Minibinder variants against an AbiEii/AbiGii toxin family nucleotidyl transferase

A tyrosine on a target loop was the landmark of this site, with the binder's first helix lying across it. The target was a bacterial nucleotidyl transferase of the AbiEii/AbiGii toxin family, and the binder was a 68-residue miniprotein with two helices and a C-terminal tail. Binding was never measured, and every structure and outcome here is a computed prediction.

Target sequence: MSDELDVLLSVTARLQASGIFYMVTGSMAANFYATPRMTRDIDLVVELSDADIDRVVGLFQDTYYIDPDMVQQAIRNRSMFNMIHNTLVVKVDCVVRKDTDYRREEFARRRTITLAGQSVAIVAPEDLILSKLDWARESRSQMQLDDVRNLLRSVQDLDTVYLSHWANRLELTALYRELHS

Starting binder: MTKLEYIKEQHRKALEQYLRQHPGISEEEREEARRRYEALAERLAAEIRAAIAAGDPNANIERKAPAY

Predicted starting complex, target first:
Amino acid sequence: MSDELDVLLSVTARLQASGIFYMVTGSMAANFYATPRMTRDIDLVVELSDADIDRVVGLFQDTYYIDPDMVQQAIRNRSMFNMIHNTLVVKVDCVVRKDTDYRREEFARRRTITLAGQSVAIVAPEDLILSKLDWARESRSQMQLDDVRNLLRSVQDLDTVYLSHWANRLELTALYRELHS
Amino acid sequence: MTKLEYIKEQHRKALEQYLRQHPGISEEEREEARRRYEALAERLAAEIRAAIAAGDPNANIERKAPAY
Repeated sequence: MSDELDVLLSVTARLQASGIFYMVTGSMAANFYATPRMTRDIDLVVELSDADIDRVVGLFQDTYYIDPDMVQQAIRNRSMFNMIHNTLVVKVDCVVRKDTDYRREEFARRRTITLAGQSVAIVAPEDLILSKLDWARESRSQMQLDDVRNLLRSVQDLDTVYLSHWANRLELTALYRELHS
Repeated sequence: MTKLEYIKEQHRKALEQYLRQHPGISEEEREEARRRYEALAERLAAEIRAAIAAGDPNANIERKAPAY
């Protein structure tokens, strides 16, 4: 079992036990749905409010490097903070869920999968595609576009009506059509 | 602060915290810890440099609201 998978399972178990809602996303989620590629980063979306600042820091500070000021800023600005597992030296990126219609829909659609005997919440494949398109629109990342191509090729029974609807709402239709066709 | 500057500072602080929490480890274990933190920092820096070379306008901008 890789260090990255060990950290993923440990972080998600701690979040679950504390009652903090989360969703695995990014390259680790893509590896579940499509041909794996090497990734060293763990990406999570977490549902947090100001009341959670001390609890989150306390949950991880024993075995992770976690900066309380960065956690506070991330929660208040609906942005992100990261942690580094002390001994395994694996980075975990925690994105605070934004309170927009799409981000609420995405989070509500998260799926439960089993990894190494543990239940883990993961982004739905359509929403992973939409999130990568949104990122690629701004960053021009070919890696993100290649990930989308792999997902479109690999995932059976994608809900193309849902994809088209939100691609339109998020102003991603041109990019989506380019990769979907 | 740029992403490259942030990576260096964050990893230095993380290593310092680890060493403070584990004062009894051997010199060999200390050097292994240094190597692991340096390897993570260099990997992340290399990813940013590759993104710059690929034309990503946000590659080295300090952390922003989420893309994932």

That tyrosine, Y65, met binder Q10, K13, A14 and Q17. Both helices engaged the target segment from N82 to K91, while binder Y68, at the tip of the tail, reached target V95, R103 and E106. Each trial was made from, and compared with, the best design so far, called the parent.

1. R63G removed a tail arginine that only grazed target M80. The variant outperformed the starting design in silico and became the parent. The glycine held no steady contact, but binder Y6 gained a hydrogen bond to target N82, while binder Y68 lost its bond to target R103. A more flexible backbone may have let the tail settle differently.

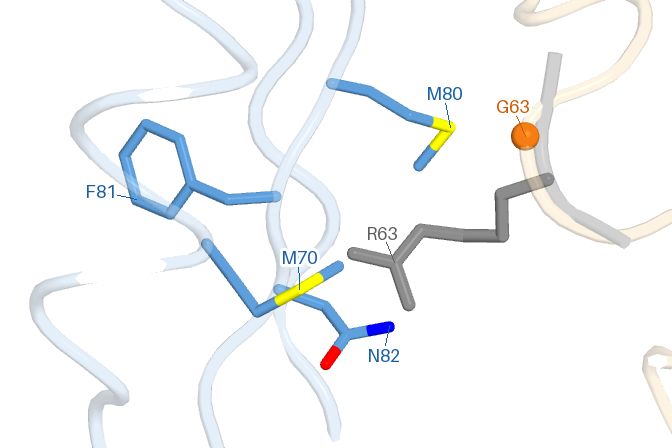
R63G near target M70, M80, F81 and N82, with the old side chain in gray, the new residue in orange and target residues in blue. Dashes in these pictures mark polar contacts in a single prediction; the text counts only contacts that most of the models share.

2. Y18T+Q21T+Y68E altered the first helix and the tail. Y18 had rested against target N86 and T87, Q21 had hydrogen-bonded to N86, and Y68 had lain against target R103 while bonding to K98 and E106. The predicted effect was strongly negative, and the parent stayed. No reliable binding mode emerged. Losing aromatic surface at separate patches was a plausible cause, though no single mutation could be blamed.

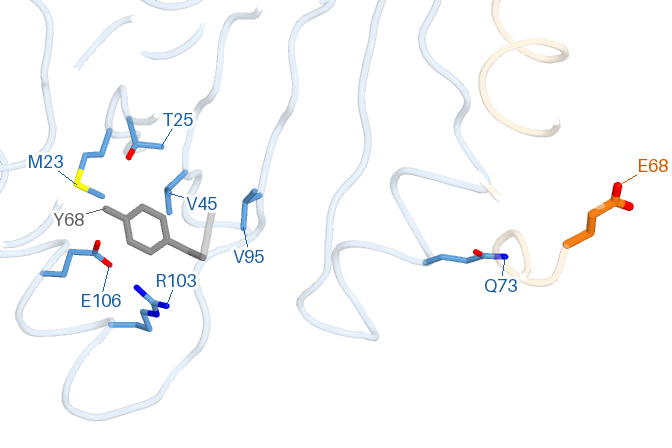
Y68E laid onto the parent's pose, with target residues including V45, V95, R103 and E106.

3. Q10F replaced a first-helix glutamine that touched target Y65 and I84 and hydrogen-bonded to N82. It was expected to reduce affinity and was not kept. The phenylalanine met the same residues, and binder P66 and A67 picked up target M80 and W135, respectively. The ring could not replace the hydrogen bond, which may have cost more than the new packing returned.

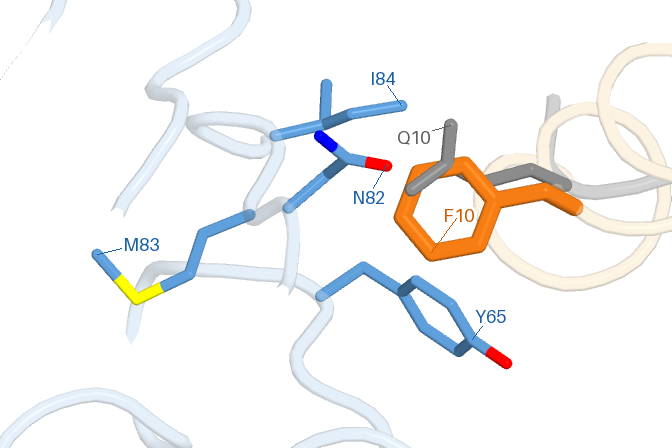
Q10F beside target Y65, N82, M83 and I84.

4. Q10F+H22Y+A67G combined that same mutation with changes at H22, which lay between the helices without a steady partner, and A67, which brushed target R103. The combination outperformed the parent in silico and was carried forward whole. F10 sat as in trial 3, Y22 reached target T87, and the G67 backbone hydrogen-bonded to R103. Binder A65 also met target V95, and binder Y68 bonded to the backbone of target K98. Since Q10F alone had been unfavorable, the benefit probably depended on one or both of its companions.

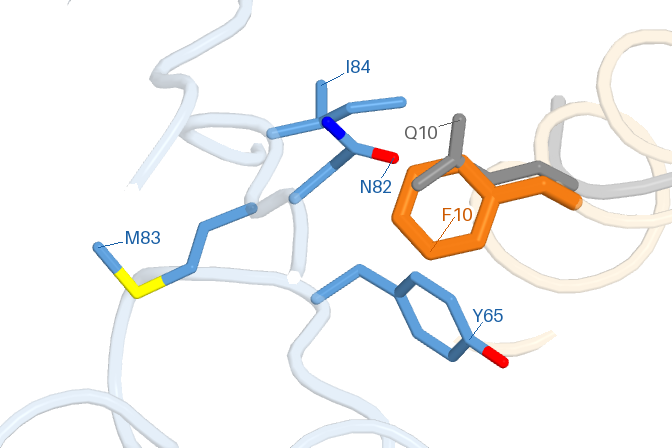
Q10F in the combined variant, with target Y65, N82, M83 and I84.

5. L44T put a smaller, polar side chain where a second-helix leucine had leaned on target K91. The predicted effect was positive, so T44 was retained. It still touched K91, which binder L40 now reached as well. Binder E62 met target M70, and binder Y6 lost its bond to target N82. Threonine may have left more room for the helix to settle around the lysine.

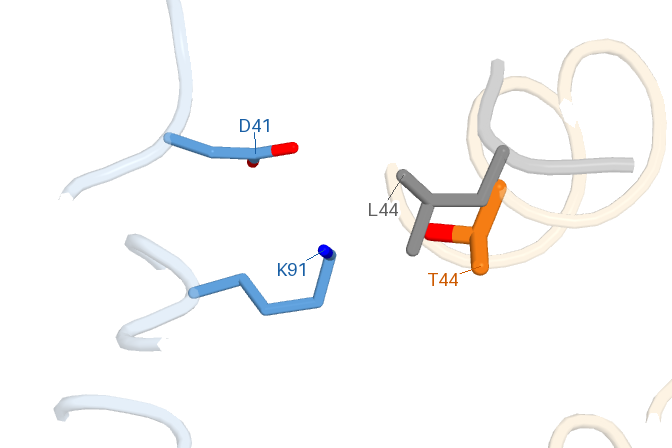
L44T with target D41 and K91.

6. Y37D exchanged a second-helix tyrosine that covered target I84, N86 and V89 and hydrogen-bonded to the N86 backbone. This variant underperformed by a wide margin in silico and was dropped. It could not be placed on the target with confidence. A short carboxylate probably could neither cover that partly hydrophobic patch nor reproduce the backbone bond.

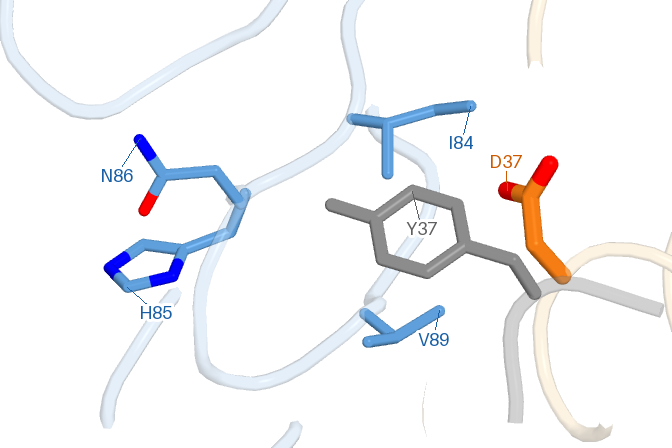
Y37D laid onto the parent's pose beside target I84, H85, N86 and V89.

7. Q17M+E62D+Y68S again involved both the first helix and the tail. Q17 had bonded to the backbone of target Y64 and touched Y65, E62 had met target M70, and Y68 had nestled among target V45, V95, R97, K98 and R103. The set was expected to reduce affinity sharply and was discarded. The binder shifted, with M17 against target Y64, Y65 and N86. D62 bonded to target N82 and formed a salt bridge with K91, but lay close to the like-charged D93. S68 only skimmed target T25 and D43, and binder A65 and G67 lost their hold on target V95 and R103. Removing the terminal ring may have released the tail, although the mutations were not separated.

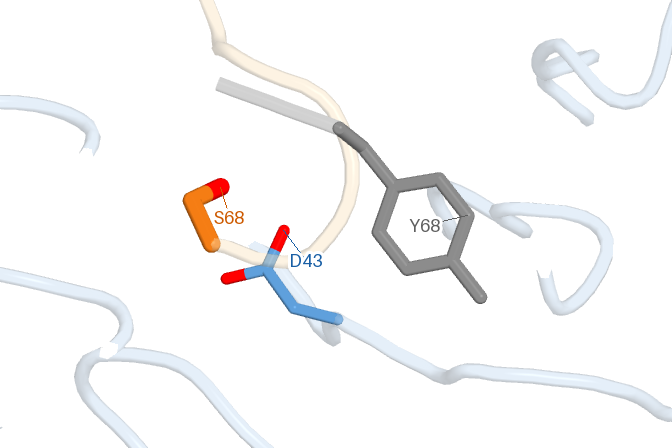
Y68S near target D43, with the parent binder laid onto the variant's pose.

8. I7M changed a first-helix isoleucine that had no lasting target contact. The mutation was expected to enhance affinity and joined the parent. Methionine lay against target N82, presumably because its longer, unbranched chain could span a gap that isoleucine could not.

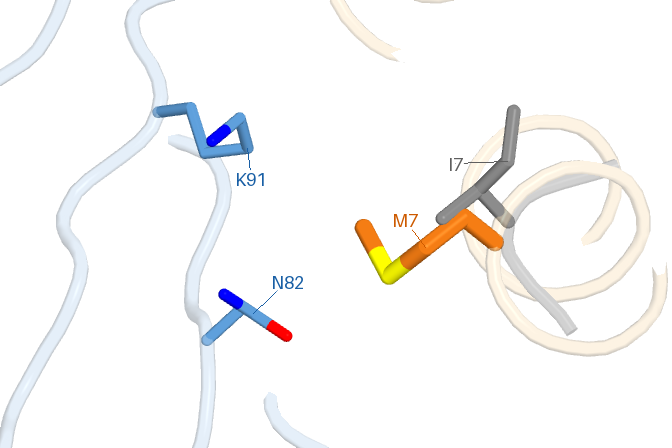
I7M with target N82 and K91.

9. A54S added a hydroxyl to an alanine that sat against target S139 at the end of the second helix. The predicted effect was neutral, and alanine stayed. Serine kept the contact and hydrogen-bonded to the S139 backbone. That bond may only have repaid the cost of taking the hydroxyl out of water.

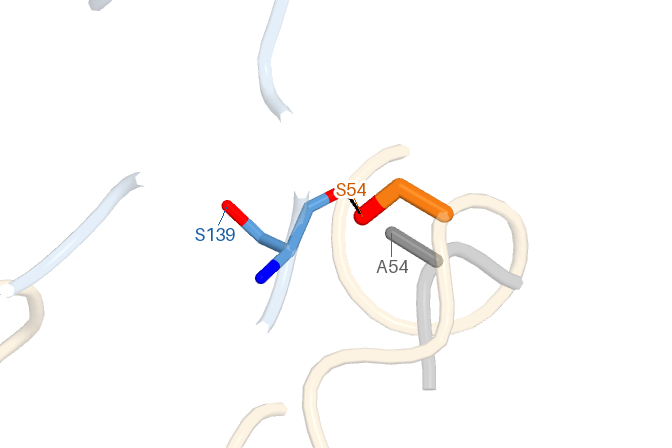
A54S beside target S139.

10. P57I+E62I+K64Y replaced tail residues with only glancing contacts in the parent: P57 with target E138, E62 with target M70 and Q73, and K64 with target M80. In silico the variant outperformed the parent and took its place. I62 settled against M70, I57 had no steady partner, and binder Y64 still only grazed M80. Binder F10 lost a contact with target M83. A nonpolar residue may have suited M70 better than a carboxylate, but the credit could not be assigned.

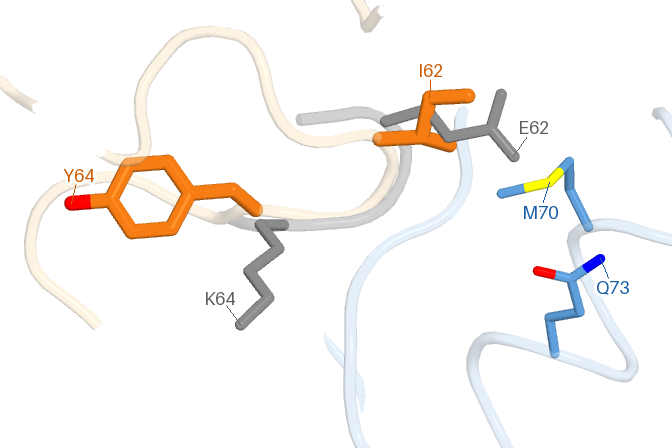
E62I+K64Y with target M70 and Q73.

11. H11W+R36F+P66F put large aromatics into both helices and the tail. H11 had touched target I84, and P66 target W135. R36 had formed a salt bridge with target D3, bonded to the backbones of T87 and L88, and lain along V89. A large reduction in affinity was predicted, and the parent was kept. No dependable pose was found. Phenylalanine could not supply the arginine's polar interactions, and crowding by the new rings may also have contributed.

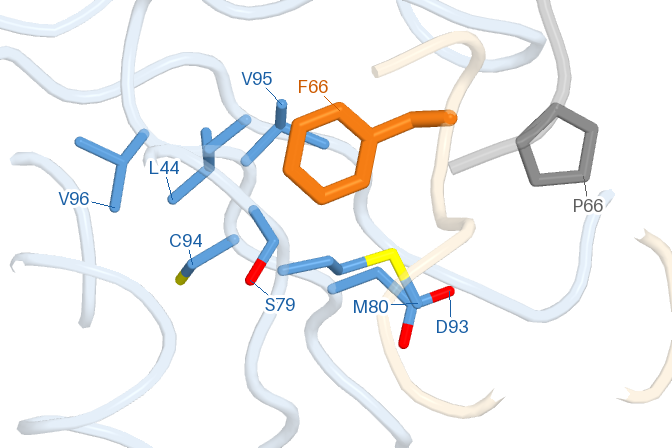
P66F laid onto the parent's pose, with target residues including S79, M80, V95 and V96.

12. M7Q swapped the methionine resting on target N82 for a polar side chain of similar length. Predicted affinity was essentially unchanged, and M7 remained. Glutamine hydrogen-bonded to N82, while binder A54 touched target S139 and binder D56 approached the like-charged target E138. With methionine and glutamine performing alike, reach seemed to matter more here than the kind of contact.

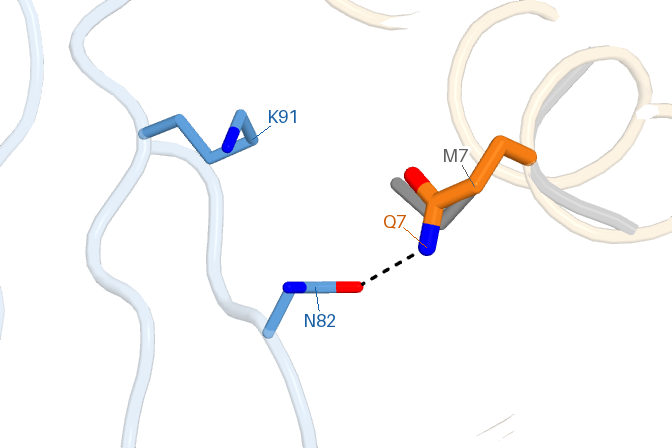
M7Q with target N82 and K91.

13. M7R+Y22V+R43K changed the residues that met target N82 and T87, along with R43, which had formed a salt bridge with target D41 while lying against the like-charged R40. The variant underperformed severely in silico and was set aside. Its placement was too uncertain to read contacts from. An arginine at position 7 might have been repelled by target K91, or a lysine at 43 might have paired less well with D41.

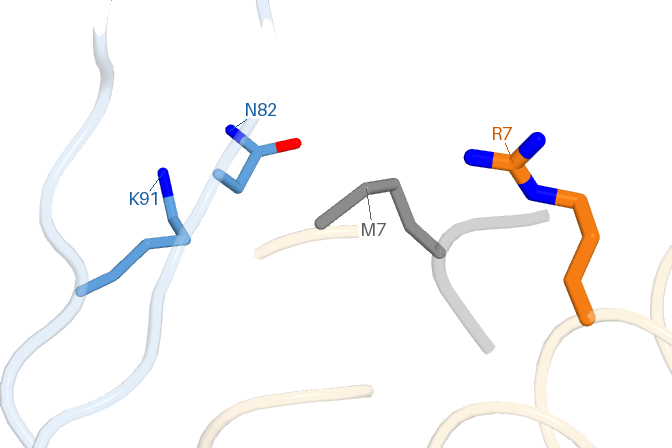
M7R laid onto the parent's pose near target N82 and K91.

14. A54L enlarged an alanine that, in this parent, scarcely reached target S139. The two designs performed alike in silico, so the mutation was not adopted. Leucine made fuller contact with S139. As neither serine nor leucine had helped, this spot probably contributed little.

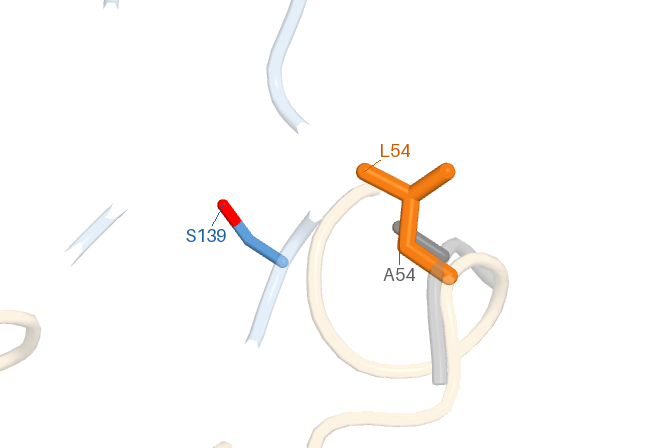
A54L beside target S139.

15. Y22V, now on its own, removed the ring that lay against target T87. Little change in affinity was expected, and Y22 was retained. Valine had no steady partner, while binder A54 met target S139 and binder D56 neared target E138. The contact from Y22 therefore looked dispensable. That pointed toward M7R, R43K or the combination in trial 13, and indirectly toward A67G in trial 4.

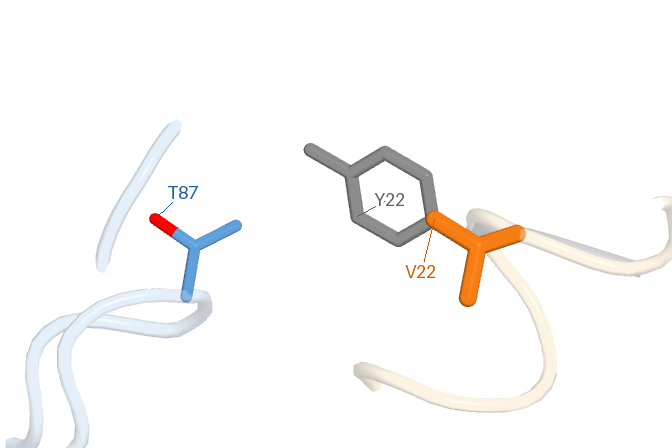
Y22V beside target T87.

16. I62P put proline in place of the tail isoleucine that touched target M70. The predicted effect was negligible, and the parent stood. Proline only brushed M70, and binder F10 regained target M83. Close packing against M70 thus seemed unnecessary, and any benefit at this position in trial 10 may have come from removing the charge.

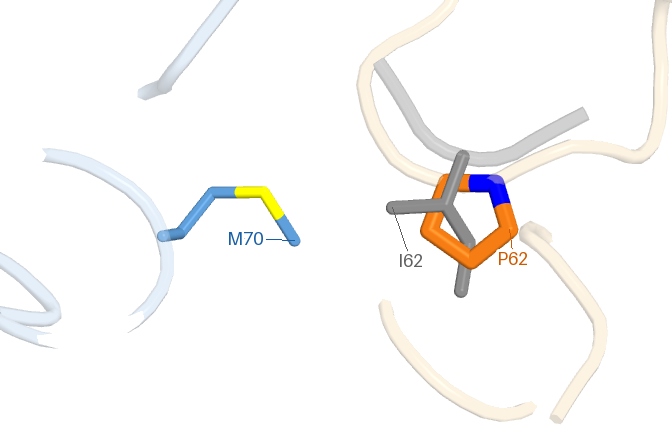
I62P beside target M70.

The best design overall came from trial 10 and carried I7M+Q10F+H22Y+L44T+P57I+E62I+R63G+K64Y+A67G. It far outperformed the starting design in silico, and its interface was predicted with confidence.

Final binder: MTKLEYMKEFHRKALEQYLRQYPGISEEEREEARRRYEALAERTAAEIRAAIAAGDINANIIGYAPGY

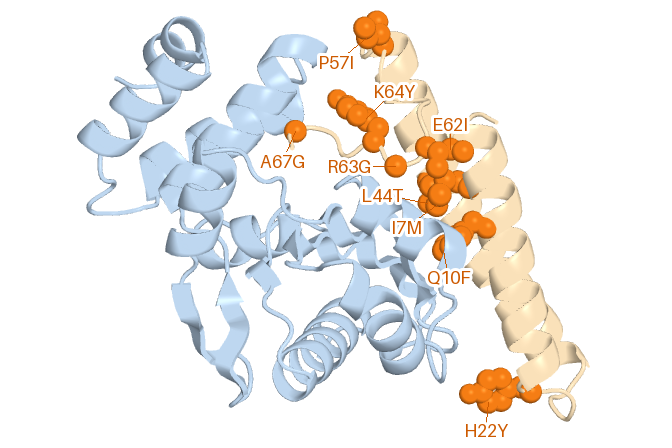
The final complex, with the target in pale blue, the binder in pale orange and side chains that differ from the start as orange spheres.

The predictions favored a binder that covered target Y65 and the segment from N82 to K91 with its helices, and laid its tail across target M80, V95 and R103. The clearest case was binder Y37, which offered both an aromatic surface and a hydrogen bond to the target backbone. Single mutations also supported a long, neutral side chain at binder position 7, threonine over leucine at 44, and glycine at 63, whose backbone finally bonded to that of target M80. At position 10, glutamine was favored in the only direct comparison, even though phenylalanine was carried forward.

Binder Y18, R36, R43 and Y68 also looked worth preserving, the tyrosines for packing and the arginines for their salt bridges, though they were changed only in combinations. Positions 22, 54 and 62 tolerated the single substitutions tried. The predictions argued most strongly against an aspartate at 37, and against sets of mutations that shortened the interface tyrosines or replaced the salt-bridging arginines.